The starting design, an 81-residue minibinder, sat with its fourth strand paired against a strand of its target, the hydrogenase 3 maturation endopeptidase HyCI from a Candidatus Bathyarchaeota archaeon. All structures here were modelled, and every effect on binding is a prediction drawn from them.

Target sequence: MHSFIDTLSGILSCHRRIAILGIGNELMGDDGLGVLAARRLSTVIKDNPNILVLECGTVPESFTSILLNFRPDLIMVMDAVDFGGSPGSVAIFDASILDRISISTHKPSLGIMAKYLEMNGIKVCMVVLAIQPRSVEFHSGLSEDVEKSMNLVLEYLVKMLNSKA

Starting design: MPRRRLRIPRRYRGKLLSDLGGVLLANGWDVVEVRRPAPDALVVELENEEGKRRSIFRFFPTAEEADAMFDRVVAADEALR

Computed backbone of the complex, before any changes:
Amino acid sequence: MHSFIDTLSGILSCHRRIAILGIGNELMGDDGLGVLAARRLSTVIKDNPNILVLECGTVPESFTSILLNFRPDLIMVMDAVDFGGSPGSVAIFDASILDRISISTHKPSLGIMAKYLEMNGIKVCMVVLAIQPRSVEFHSGLSEDVEKSMNLVLEYLVKMLNSKA
Amino acid sequence: MPRRRLRIPRRYRGKLLSDLGGVLLANGWDVVEVRRPAPDALVVELENEEGKRRSIFRFFPTAEEADAMFDRVVAADEALR
């Protein structure tokens, strides 16, 4: 995890106004991890006017006006993404990789949101902090390996965000 | 000592990507290279039809897990040659 810590720390230190978006459907097993992560993050990080955490669920587009008012320079999306890893694998990548992805009917395109912010004068870096799901079964909750990875990621993320006072 | 880079031939990309890139393969990104920047990480290099390059940084709890994943990629490449 040294490389993850270094990469995450580097991203967070280069940006002042950070929005963290939890995306997914918490009724659908591991697909809920982004929402659950954002919910936990909101309860454990210190108040900071430069940090915004949103539980977007399956409707991130509903938060566009909040993001316009907040004016982030970094949006970090927490989401379950099949990037071909083993379950619980962690990846970080530019959100533009997901352009043209056929996202299910409840995970709209992040590229549309980024373009809308840009049209309104907000120059934002948008990255995905992804965890590889094991299963997305109705009412299954998080699989063990996904939950372990989410807890570890949150441990570091909380420390780094709280140090940005 | 271990291989630190694997370039992926164009003909092989569809088959290897089911193991490396999942849903990303279906959306216009081909895996062109896999690198070992550190013992606990892989970088998966992608290229789209316009020639744009993007990276997926993949992180592992241990170097052993990163080795196992990279060895899967190397073995798949060797099986296709």
């Amino acid at each position: 995890m040294h490389s993850f810590i270094d990469t995450l720390s580097g991203i967070l230190s280069c940006h002042r106004r950070i929005a963290i978006l939890g995306i997914g459907n918490e009724l659908m097993g591991d697909d809920g991890l982004g929402v659950l992560a954002a919910r936990r993050l909101s309860t454990v990080i210190k108040d900071n006017p430069n940090i915004l955490v949103l539980e977007c669920g399956t409707v991130p587009e509903s938060f566009t006006s909040i993001l316009l008012n907040f004016r982030p320079d970094l949006i970090m999306v927490m989401d379950a993404v099949d990037f071909g890893g083993s379950p619980g694998s962690v990846a970080i990548f530019d959100a533009s990789i997901l352009d043209r992805i056929s996202i299910s009917t409840h995970k709209p395109s992040l590229g549309i949101m980024a373009k809308y912010l840009e049209m309104n004068g907000i120059k934002v870096c948008m990255v995905v902090l992804a965890i590889q799901p094991r299963s997305v079964e109705f009412h299954s909750g998080l699989s063990e390996d996904v939950e372990k990875s989410m807890n570890l990621v949150l441990e570091y993320l909380v420390k780094m965000l709280n140090s940005k006072a | 000592m271990p291989r630190r880079r694997l370039r992926i031939p164009r003909r092989y990309r569809g088959k290897l990507l089911s193991d490396l890139g999942g849903v990303l393969l279906a959306n216009g990104w081909d895996v062109v290279e896999v690198r070992r920047p550190a013992p606990d990480a892989l970088v998966v290099e992608l290229e789209n039809e316009e020639g744009k390059r993007r990276s997926i940084f993949r992180f592992f709890p241990t170097a052993e897990e990163a080795d196992a994943m990279f060895d899967r990629v190397v073995a798949a490449d060797e099986a296709l040659r």

Binder F57 and F59 formed backbone hydrogen bonds with target I92 and V90, and the F59 ring lay between that strand and the target's N-terminal helix. Binder W29, L46 and R54 gathered around target I97, while binder G21 and V23 bonded to the backbone of target F83 and D82.

The first design changed L to T at position 20, G to A at 22, N to A at 27 and P to L at 61. Binder N27 had packed on target I101 and hydrogen-bonded to its backbone; L20 and G22 had grazed the target's F83 loop, and P61 its M1. Together the edits were predicted to destabilize the complex greatly. No reliable pose emerged. Replacing glycine and proline may have altered the binder's loops, but no single edit could be blamed.

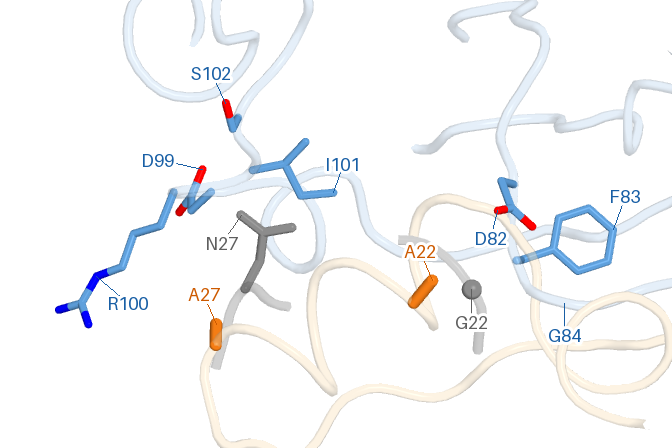
N to A at 27 and G to A at 22 near target I101 and F83, overlaid on the earlier pose, with old side chains gray, new ones orange and target residues blue. In every panel, a dashed line is a polar contact in that particular model; some don't hold up in repeat predictions, and the text doesn't count them.

Next came I to T at position 56 and F to M at 59. Binder I56 had rested on target F93, and F59 on target S3, F4, T7 and V90 to I92. The modelled interaction got much weaker, and the binder's placement became uncertain. Threonine is more polar than isoleucine and methionine lacks a rigid ring, so either could have loosened the packing.

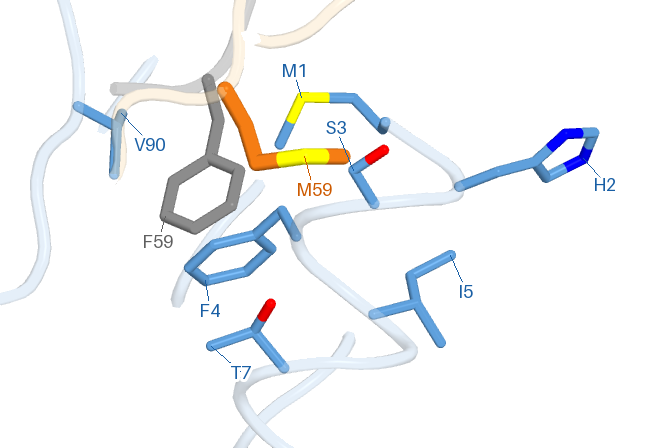
F to M at 59, overlaid on the earlier pose near target F4, T7 and V90.

The third design combined N to H at position 27, which had bonded to target I101, with I to A at 56, which had touched target F93. This pair was expected to reduce affinity, and its pose was unresolved. Alanine would cover less of F93, a plausible cause, though the histidine may have contributed.

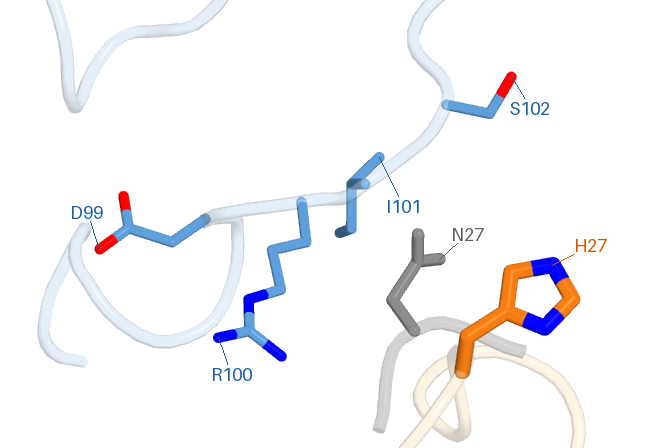
N to H at 27, overlaid on the earlier pose near target R100 and I101.

L to F at position 20 enlarged a residue that skimmed target F83 and G84, while F to A at 59 removed the ring between the target's helix and strand. Predicted affinity fell sharply, with no dependable pose. A methyl group would leave the ring's site largely empty, and extra bulk at 20 evidently could not compensate.

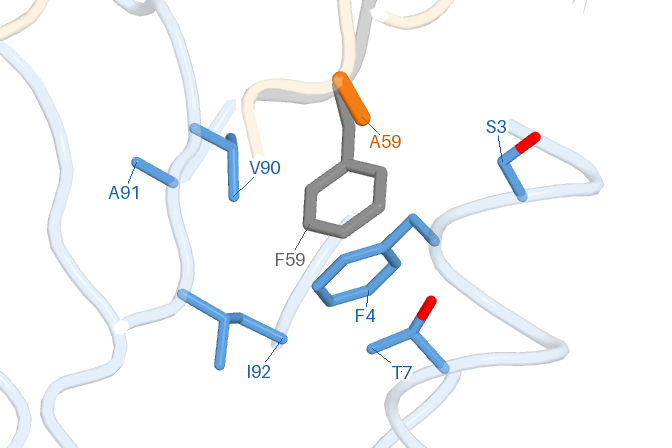
F to A at 59, overlaid on the earlier pose near target F4, V90 and I92.

The fifth design carried only F to T at position 57, whose contact had been a backbone hydrogen bond with target I92. The modelled interaction was essentially unchanged. Binder T57 kept that bond, probably because strand pairing uses main-chain atoms and threonine suits strands. The starting sequence remained the working design.

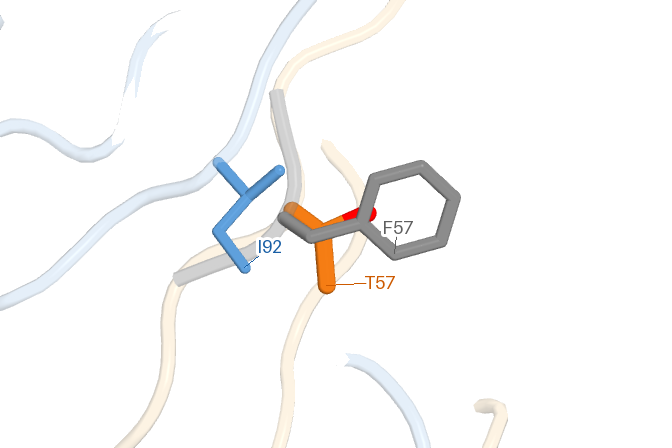
F to T at 57 beside target I92.

The next design made the edits V to T at position 23, A to E at 41, E to T at 49 and F to I at 60. Binder V23 had packed on target D82, A41 had brushed S3, E49 had formed a salt bridge with R100, and F60 had bonded to the backbone of M1. The set was predicted to destabilize the complex severely and gave no trustworthy pose. Threonine could not preserve the charge pair, but that was only one possible cause.

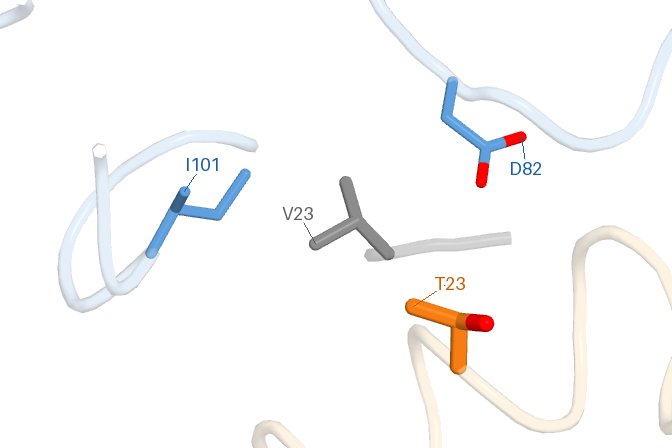
V to T at 23, overlaid on the earlier pose near target D82 and I101.

Another design changed L to S at position 24, I to V at 56, F to T at 59 and F to Y at 60. The old residues had respectively grazed target I97, packed on F93, filled the site beside F4 and bonded to M1. A large loss of affinity was predicted, and the binder found no clear placement. Shrinking several hydrophobic side chains at once probably stripped away too much nonpolar surface.

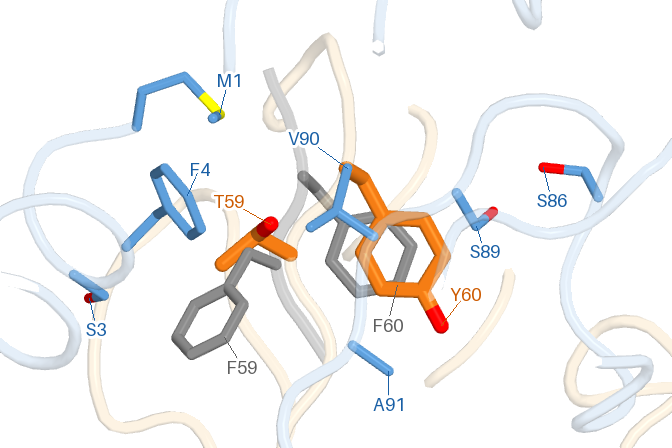
F to T at 59 and F to Y at 60, overlaid on the earlier pose near target M1, F4 and V90.

The eighth design changed M to R at position 69, in the binder's helix, where methionine had only just reached target G84. This edit was expected to enhance affinity and entered the working design. Binder R69 hydrogen-bonded to the G84 backbone; farther away, binder N27 gained packing on target L98 and a bond to the backbone of R100. Arginine's long reach and hydrogen-bond donors likely suited the exposed main chain of this glycine-rich loop.

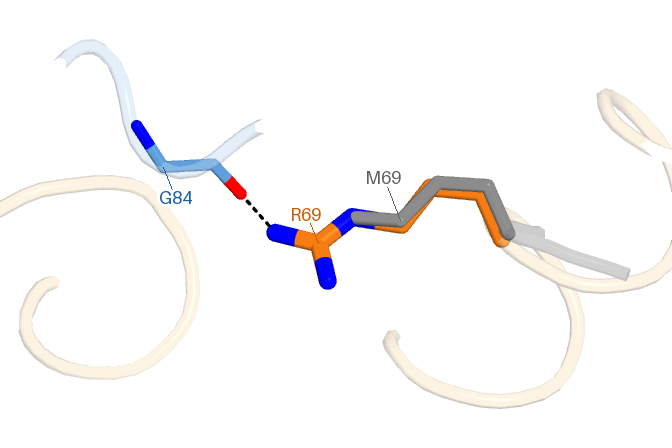
M to R at 69 beside target G84.

On that background came A to L at position 38, which had lightly touched target S3, and L to Q at 46, which had packed on target I97. The modelled interaction weakened greatly, leaving the pose in doubt. Glutamine may have brought an unwelcome polar group to I97, or leucine may have crowded the target's helix.

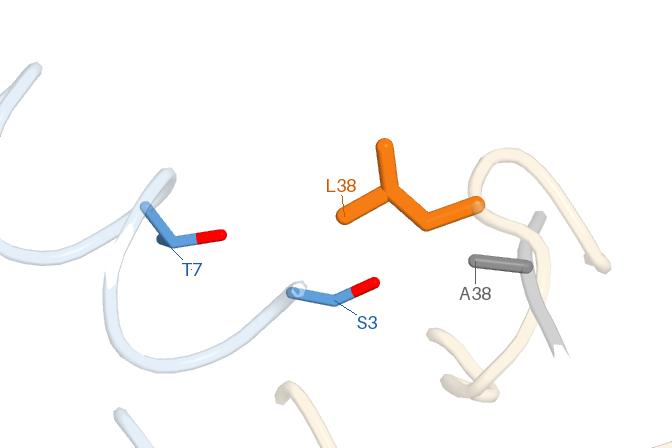
A to L at 38 near target S3 and T7.

The tenth design made just one edit, F to L at position 59, replacing the ring that lay against target F4, T7, V90 and I92. It was predicted to destabilize the complex strongly, and no convincing pose remained. Leucine is also hydrophobic, so the site seemed to need phenylalanine's size and flat shape as well. This made the earlier replacements at 59 likelier culprits in their designs.

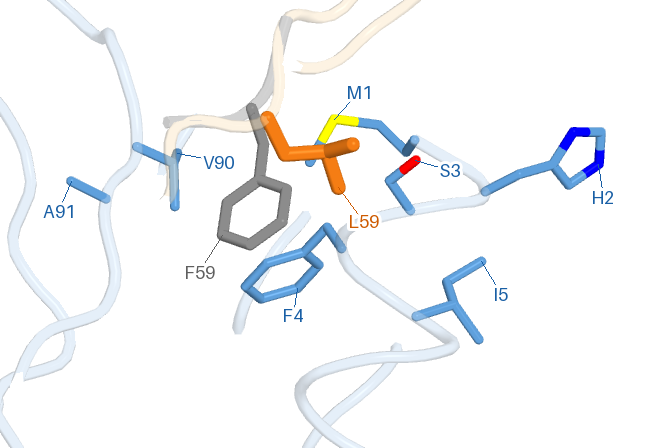
F to L at 59, overlaid on the earlier pose near target F4 and V90.

Then came G to D at position 28, W to L at 29, F to W at 57 and F to I at 60. Binder W29 had packed on target I97 and bonded to its backbone, F57 had paired with I92, and G28 and F60 had been marginal neighbours of R100 and M1. Affinity was expected to drop steeply, and the complex could not be modelled with confidence. Leucine lacks tryptophan's broad face and ring NH, though the other edits may also have mattered.

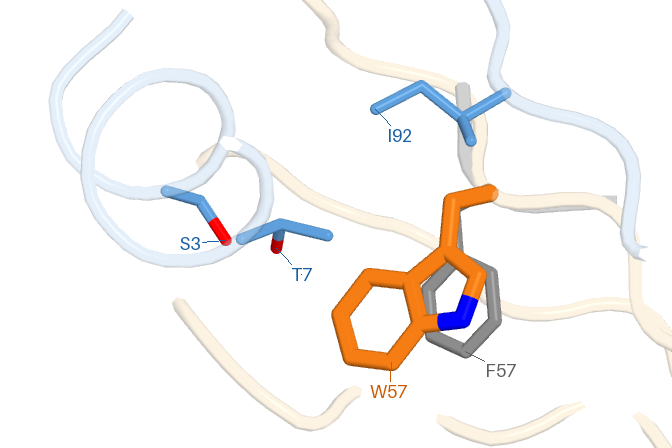
F to W at 57 near target T7 and I92.

The twelfth design paired P to L at position 37, which had lacked a steady target contact, with R to F at 58, which had packed on target F83. The modelled interaction got stronger, and both edits joined the working design. Binder L37 packed on target S3, and F58 on F83 and A91. Binder F57 now reached target T7, P61 met S89 and E65 bonded to the S86 backbone, while binder D40 lost its backbone bonds to target H2 and S3. An aromatic ring plausibly suited the nonpolar F83 patch, and leucine may have suited its strand better than proline, but their shares could not be separated.

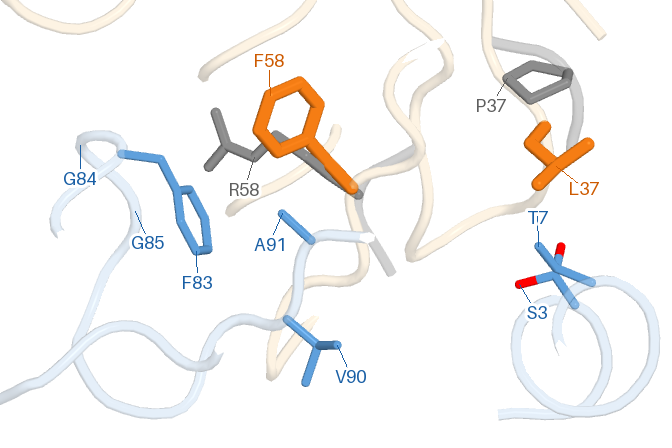
R to F at 58 and P to L at 37 near target F83, A91 and S3.

The following design changed A to V at positions 26 and 38, F to Y at 57 and F to L at 59. The alanines had skimmed target R100 and S3, and both rings had packed against the target's helix at T7. These edits were expected to reduce affinity substantially and yielded no settled pose. Leucine at 59, already damaging alone, was the likeliest reason.

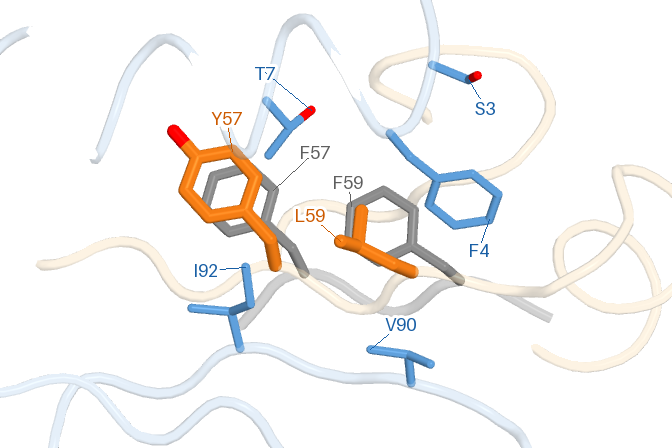
F to L at 59 and F to Y at 57 near target F4, T7 and I92.

S to R at position 55, in slight contact with target I92 to D94, was then combined with F to T at 57, now resting on target T7. The pair was predicted to destabilize the complex greatly, and its arrangement was uncertain. Threonine at 57 had been neutral earlier, but the ring had since gained packing to lose. The arginine, or the combination, could also have been responsible.

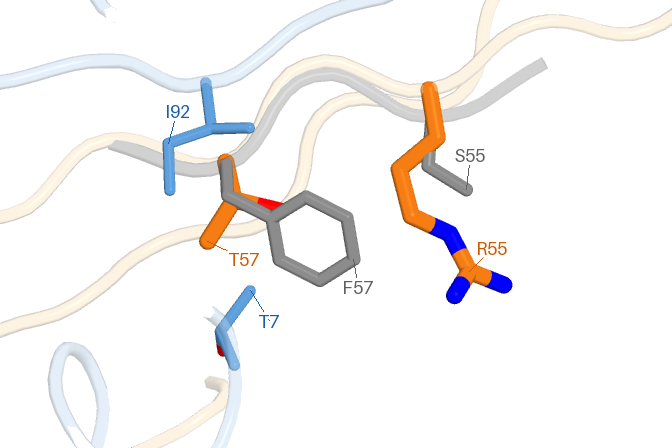
F to T at 57 and S to R at 55 near target T7 and I92.

Next were V to S at position 23, A to S at 26, N to P at 27 and S to R at 55. Binder N27 had packed and hydrogen-bonded along target I97 to I101; V23 had by now only grazed L98 and I101, A26 had grazed R100, and S55 the target's strand. The set was predicted to stabilize the complex and became the working design. Binder P27 made no steady contact, the other new residues touched only lightly, and binder W29 lost its hydrogen bond to target I97. However, binder L24 now packed on target F83 and F93, suggesting that a reshaped loop traded polar contacts for hydrophobic burial. No edit could be credited alone, but the tolerance of R55 pointed toward T57 in the previous design.

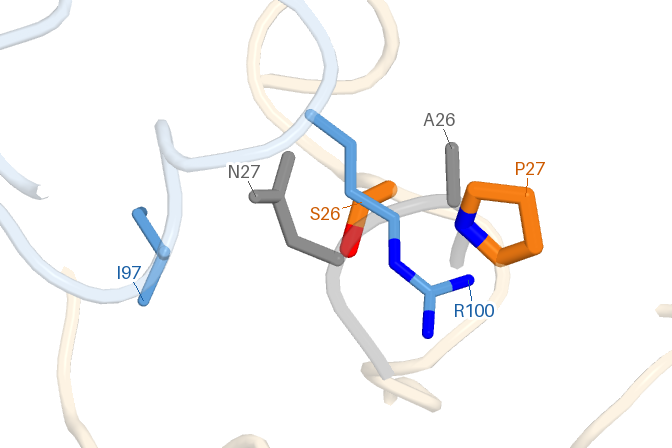
N to P at 27 and A to S at 26 near target I97 and R100, with the old binder overlaid on the new pose.

That design was the best overall, with a confidently modelled interface and far stronger predicted binding than the start. It carried S23, S26, P27, L37, R55, F58 and R69.

Final design: MPRRRLRIPRRYRGKLLSDLGGSLLSPGWDVVEVRRLAPDALVVELENEEGKRRRIFFFFPTAEEADARFDRVVAADEALR

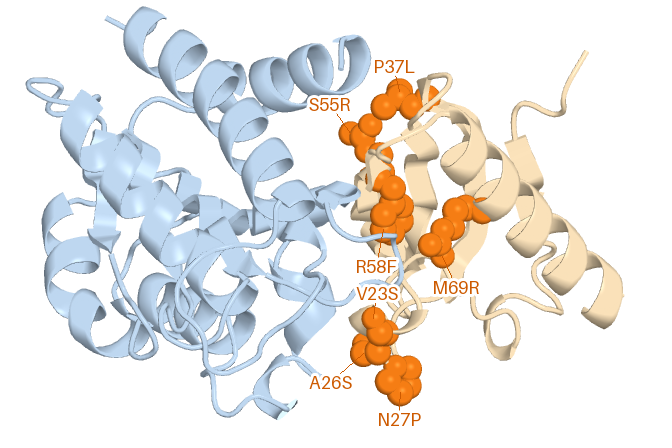
The final complex, target pale blue and binder pale orange, with side chains that differ from the start as orange spheres.

For this target, the predictions favor a binder strand paired with target V90 and I92, carrying phenylalanine at 59 between the target's helix and strand. They favor hydrophobic cover for target F83, F93 and I97, supplied here by binder L24, W29, L46, I56 and F58, with binder F57 and L37 against the helix. Polar partners fit at the edges: binder R69 and E65 at target G84 and S86, binder R54 at target D94 and S96, and the binder G21 backbone at target F83. The contacts of binder N27 appeared dispensable in a remodelled loop. The models argue most clearly against replacing F59, even with leucine, and more tentatively against smaller or polar residues at 29, 46 and 56, or removing the ring at 57 once it packs on the target.